Mutating a minibinder against a DUF2505 domain-containing protein

Our target is a DUF2505 domain-containing protein, with this sequence: MQIAGEHTYPYPVDAVFSILTDPDHILARHRFMGARNVRMLVHEQQEDDLVIQVAREVPAEVPHMLRKIIAEWNPVRQTERWTRQDNTWQTTLAFELKGIPVELQGTQTLEDHQGQTLHRVTLSLRCPLPIIGRKVADFMAVRIRDTLQGEFAHTENALRERGGAGQT

We start from this 79-residue minibinder: SSDSDDDDEKDEYFEKLFDKLVKLVKELRKSGKFDEKLYKEIMKLAEEALRELEEQGDDEKFIIFAILYAKVIFEYNKQ

In silico complex, binder last:
């Protein structure tokens, strides 16, 4: 199944790229969304790509009766590869989800839109489990959409704090 | 309700199946100490229960059993 989100920031593309790739912002964003033990593993230019890798633990949202056998916190490792194409930034997103039987991967773009930035996210979510795979994916898609919206709002607030509201 | 022998029997069935799945997770964690035949039998019952819960629209029980079913498969695949 595909999950899509988009948001327009009233800031230039390079300003949005700068904050989305800033280590302090990345760590703060994940903590704001409820992760713990958030660590930057990689943040470096590799030839034509900026590579960012973050490890974190996300809370398991399971019924109380399952907490004895389901870990309260799930390790996640996220890898982003940012590539410049003209006035556009593109990102590949890969997720390593330990203890969660799902496949998650995707892309992002940052595009100039009349001096503002159109941020698009597309994620592919699969649960390869028999019987329940579709419903597990549907359940997680709701959570992921909510996370995307929270991250868009957090990022816009962080942009506002950096340069003062509405500055181009 | 006051006249729910069928409902009580179904609730007891799901409670027993839940306990079997929890036990199966614990046994699979003990590395190499599980009954493959029993695993397949319990998982078949779990799959049938998941289909029944979906038809009934019992989302709460469905999510519980789906999470537990997924956990058993995860632990089995680590063998």
């Amino acid at each position: 199944m595909q999950i899509a989100g988009e948001h327009t920031y009233p800031y230039p593309v390079d300003a949005v790229f700068s904050i989305l790739t800033d280590p302090d912002h990345i760590l703060a964003r994940h903590r704001f969304m409820g992760a713990r033990n958030v660590r930057m593993l990689v943040h470096e230019q590799q030839e034509d790509d900026l590579v960012i890798q973050v490890a974190r633990e996300v809370p398991a949202e399971v019924p109380h009766m399952l907490r004895k056998i389901i870990a309260e916190w799930n390790p996640v490792r996220q890898t982003e590869r940012w590539t410049r194409q003209d006035n556009t930034w593109q990102t590949t997103l890969a997720f390593e989800l330990k203890g969660i039987p799902v496949e998650l991967q995707g892309t992002q773009t940052l595009e100039d839109h009349q001096g503002q930035t159109l941020h698009r996210v597309t994620l592919s979510l699969r649960c390869p489990l028999p019987i329940i795979g579709r419903k597990v994916a549907d359940f997680m898609a709701v959570r992921i959409r909510d996370t995307l919206q929270g991250e868009f709002a957090h990022t816009e607030n962080a942009l506002r704090e950096r340069g003062g509201a509405g500055q181009t | 309700s006051s006249d729910s022998d069928d409902d009580d029997e179904k609730d007891e069935y799901f409670e027993k199946l839940f306990d079997k799945l929890v036990k199966l997770v614990k046994e699979l964690r003990k590395s190499g100490k599980f009954d493959e035949k029993l695993y397949k039998e319990i998982m078949k019952l779990a799959e049938e229960a998941l289909r029944e819960l979906e038809e009934q629209g019992d989302d709460e029980k469905f999510i519980i059993f789906a999470i537990l079913y997924a956990k058993v498969i995860f632990e089995y695949n680590k063998q």

The structures and binding effects described here, however plausible, are computed predictions rather than measurements.

Our first candidate is F62L, in the binder's third helix, where the phenylalanine rests against target K135. It would seem that F62L leaves predicted affinity where it was. Leucine touches the same lysine, so the ring may be dispensable. The parent sequence, meaning the best design so far, stays unchanged.

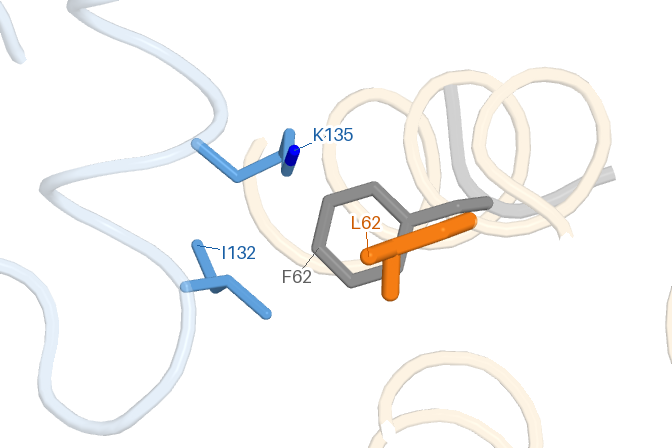
F62L beside target I132 and K135, with the old side chain gray, the new one orange and target residues blue. In every panel, a dashed line is a polar contact in that particular model; only those that persist from model to model count as bonds in the text.

In the first helix, binder R29 lies against target I69 and hydrogen-bonds to its backbone. Consider R29P, which tends to leave modelled binding alone and is not kept. Proline makes no lasting contact, but binder F18 now reaches I69, perhaps offsetting the loss.

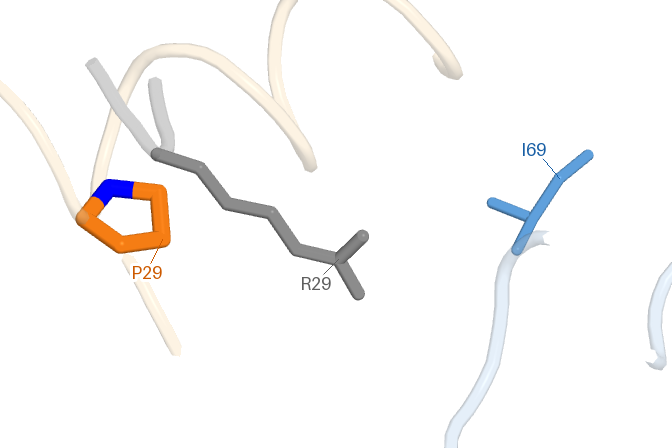
R29P beside target I69.

Next is F18V, at a first-helix residue that sits against target M65 and L66. With F18V, the binder is expected to bind less tightly. No reliable bound structure emerges, so we can only suppose that valine is too short to cover those hydrophobic side chains.

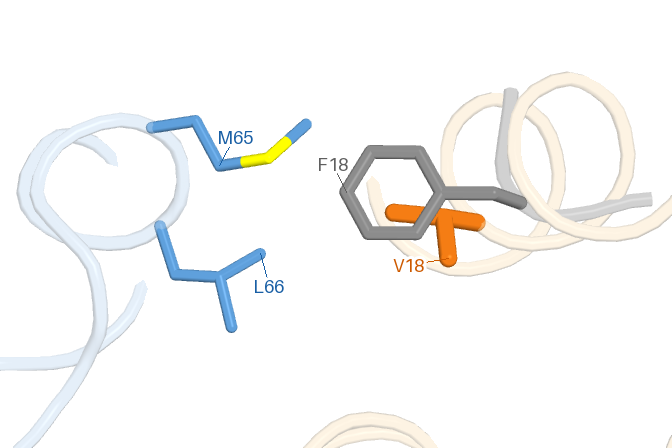
F18V beside target M65 and L66.

F62M returns us to the phenylalanine resting on target K135. Predicted affinity would seem to be about the same, and the parent sequence stands. Methionine keeps the contact, as leucine does, probably because either can lie along the hydrocarbon stem of a lysine.

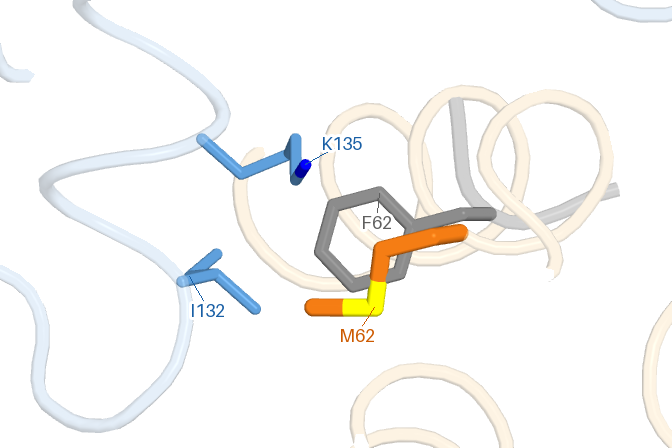
F62M beside target I132 and K135.

Farther along the third helix, binder I73 meets L129 in a target loop. Consider I73Y, which improves computed binding and enters the parent sequence. Tyrosine still meets L129, and its ring may offer the leucine a broader surface. Other contacts shift too: binder D19 gains a salt bridge to target K68, and binder K71 a hydrogen bond to the backbone of target G99, while the second helix loses some packing. The benefit may therefore not be purely local.

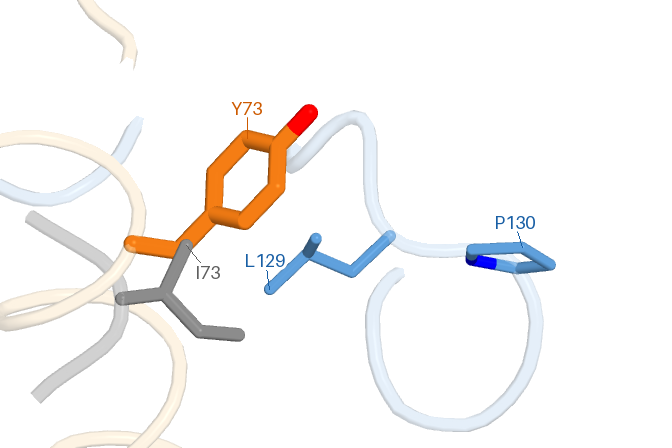
I73Y beside target L129 and P130.

R29W/F74M replaces both the arginine bonded to the backbone of target I69 and a third-helix phenylalanine lying against target P101 and P128. With this pair, the binder is expected to bind less tightly. Tryptophan touches I69 without the hydrogen bond, methionine touches target G99 and P101 but misses P128, and the salt bridge from binder D19 disappears. Aromatic rings often stack well on prolines, so losing F74 is a plausible cause, but we cannot separate the two mutations.

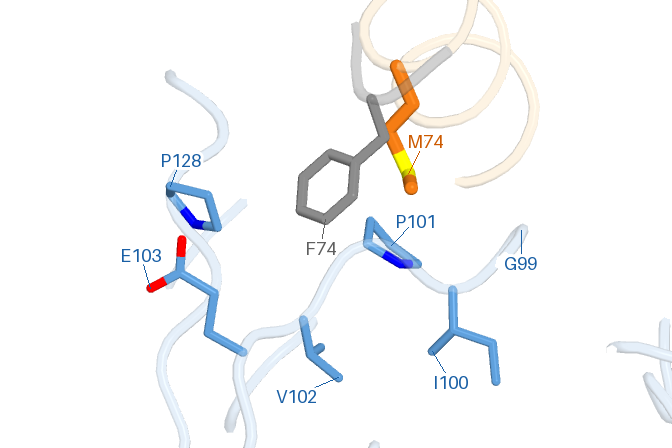
F74M beside target G99, P101, V102 and P128.

A66Y/L68W changes two third-helix residues, the alanine facing target I132 and the leucine facing target I69. It would seem that the pair leaves predicted affinity far lower. The binder cannot be placed on the target with confidence. Both side chains grow, and either or both may crowd surfaces that already fit closely.

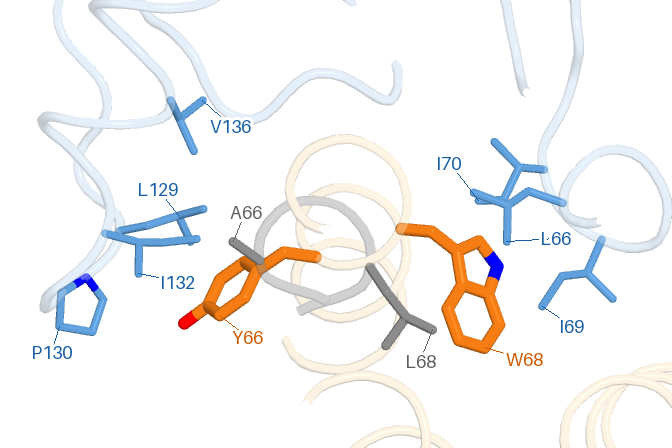
A66Y/L68W amid target residues including L66, I69, I132 and V136.

In the second helix, binder R51 has no persistent target contact in the current parent sequence. Consider R51K, which tends to improve modelled binding, so we carry it forward. Lysine keeps the positive charge and likewise holds no contact, leaving the gain unexplained.

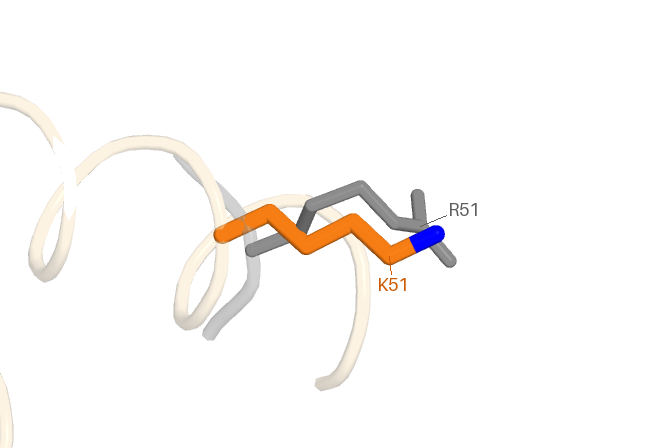
R51K, with no target residue near enough to draw.

Now take I63Y, where the third-helix isoleucine nestles among K135, V136 and F139 on a target helix. With I63Y, the binder is expected to bind much less tightly. There is no trustworthy complex to inspect, but a long, rigid ring with a polar tip may simply not fit there.

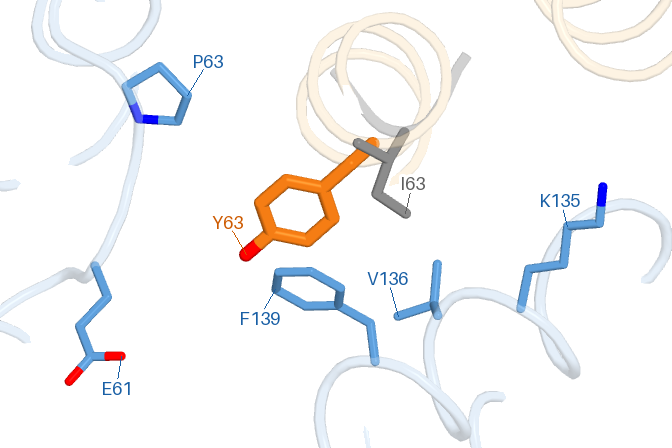
I63Y amid target E61, P63, K135, V136 and F139.

D19T/K26A alters the first helix, where the aspartate forms a salt bridge with target K68 and the lysine only grazes that residue. These mutations would seem to leave computed affinity lower. Neither new side chain stays in contact with the target. Binder R29 gains a hydrogen bond to the backbone of K68, but this and some new packing apparently do not compensate. The lost charge pair is the likelier cause, though this candidate does not isolate it.

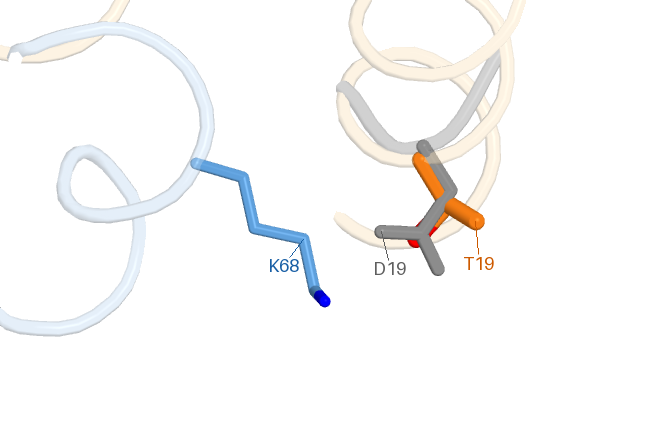
D19T beside target K68.

Binder E41, in the second helix, has no regular partner on the target. Consider E41K, a charge reversal that tends to leave predicted binding alone and is not kept. The lysine finds no partner either, which probably explains the indifference.

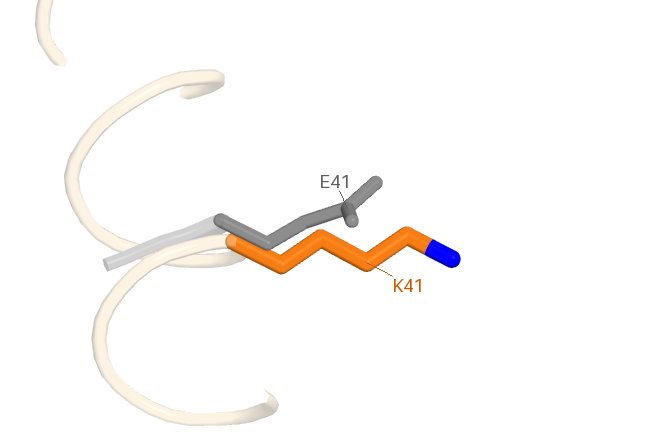
E41K, with no target residue close enough to show.

V25I/K71V involves two helices. Binder V25, in the first, touches target I69, while binder K71, in the third, lies against target I70 and G99 and hydrogen-bonds to the glycine's backbone. With V25I/K71V, the binder is expected to bind more tightly, and both mutations join the parent sequence. Isoleucine keeps the contact with I69, while valine gives up the hydrogen bond and sits against target I70 and P101. Nonpolar packing may suit this hydrophobic patch better than a charged side chain does, but either mutation could be responsible.

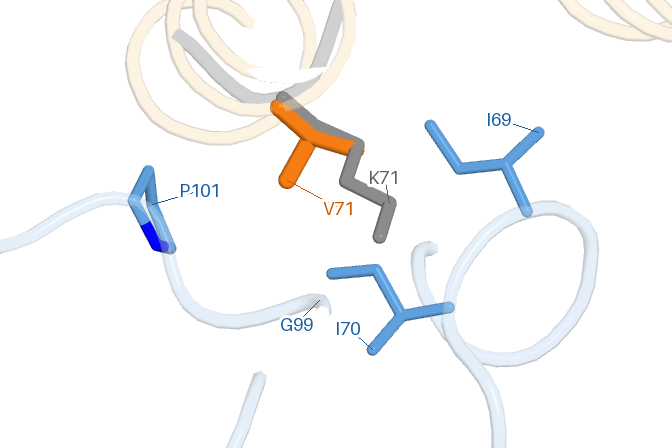
K71V beside target I69, I70, G99 and P101.

F18L/F74R replaces two binder rings, F18 on target M65 and L66, and F74 on target P101, V102 and P128. It would seem that this leaves modelled affinity far lower. Leucine retains only M65. Arginine hydrogen-bonds to the backbone of target L97 and G99 and still touches P101, but loses V102 and P128. The new polar bonds apparently cannot replace the hydrophobic coverage lost across the two sites.

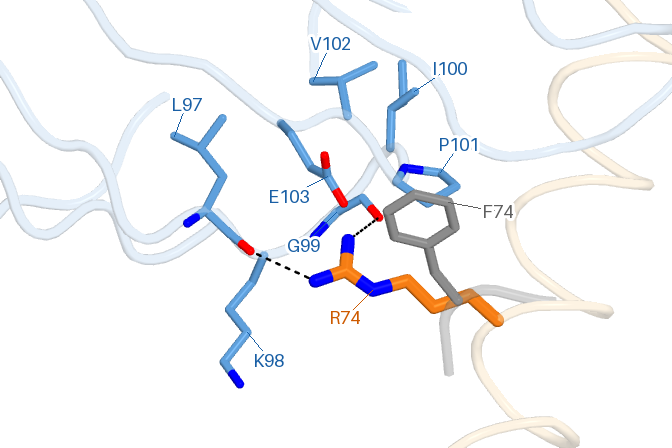
F74R beside the target stretch from L97 to E103.

Binder F62 now lies against both I132 and K135 of the target. Consider F62T, which greatly worsens predicted binding. Threonine keeps K135 but loses I132. Binder E54 gains a salt bridge to K135, while the first helix loses contacts with target L66 and K68, including the D19 salt bridge. Since leucine and methionine are tolerated in the starting design, this position probably needs a sizeable nonpolar side chain, and threonine is short, polar and less suited to a helix.

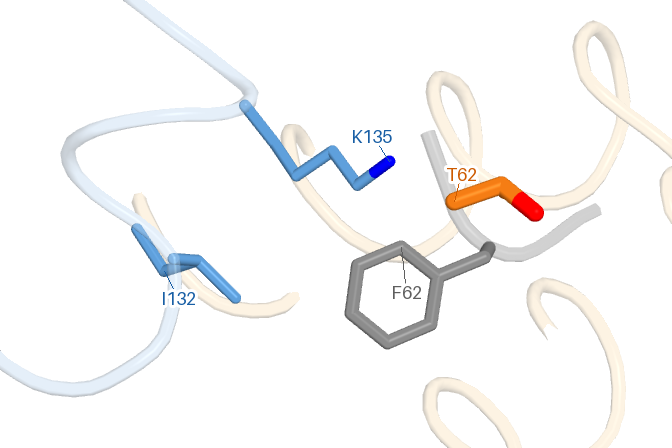
F62T beside target I132 and K135.

K26N changes the first-helix lysine that just brushes target K68. With K26N, the binder is expected to bind about as tightly, so the parent sequence stays. Asparagine has no sustained contact, suggesting that the lysine contributes little and that D19T is the costly half of D19T/K26A.

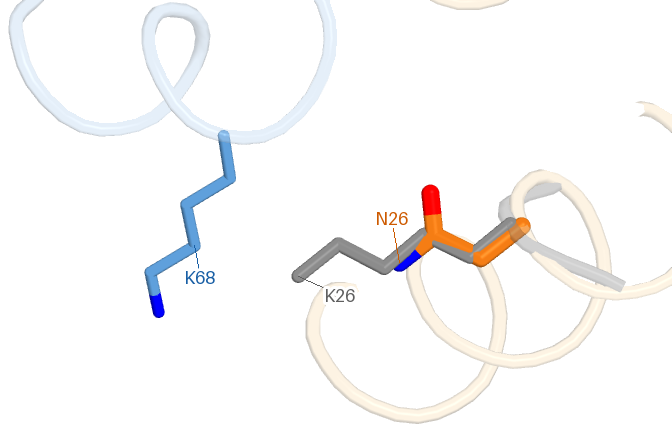
K26N beside target K68.

Our best design overall carries V25I/R51K/K71V/I73Y. Its interface is modelled with confidence, and it is predicted to bind far better than the starting design.

Here is its sequence: SSDSDDDDEKDEYFEKLFDKLVKLIKELRKSGKFDEKLYKEIMKLAEEALKELEEQGDDEKFIIFAILYAVVYFEYNKQ

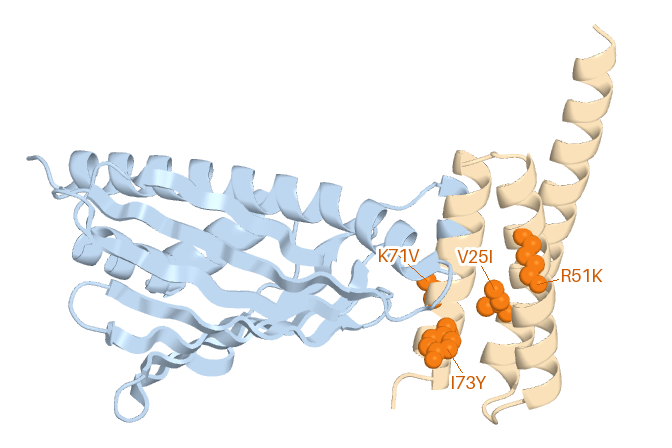
The whole final complex, with the target pale blue, the binder pale orange and the side chains of V25I/R51K/K71V/I73Y as orange spheres.

So what does this target want? The predictions favor a largely hydrophobic face on the binder's third helix. That means a sizeable nonpolar residue at 62, isoleucine at 63 and probably a small residue at 66, facing the target helix that bears I132, K135 and F139. Binder I64, I67, L68 and V71 cover target L66, I69 and I70, while aromatic rings at binder 73 and 74 meet the target loops around L129 and P101. On the first helix, the predictions favor phenylalanine at 18, aliphatic residues at 22 and 25, and probably an acid at 19 to pair with target K68.

Binder positions 26 and 41 appear tolerant, as does 29 when changed alone to proline. The predictions argue against shrinking 18, making 62 small and polar, putting tyrosine at 63, or enlarging 66 and 68 together. They also disfavor giving up the ring at 74, although that evidence comes only from paired mutations.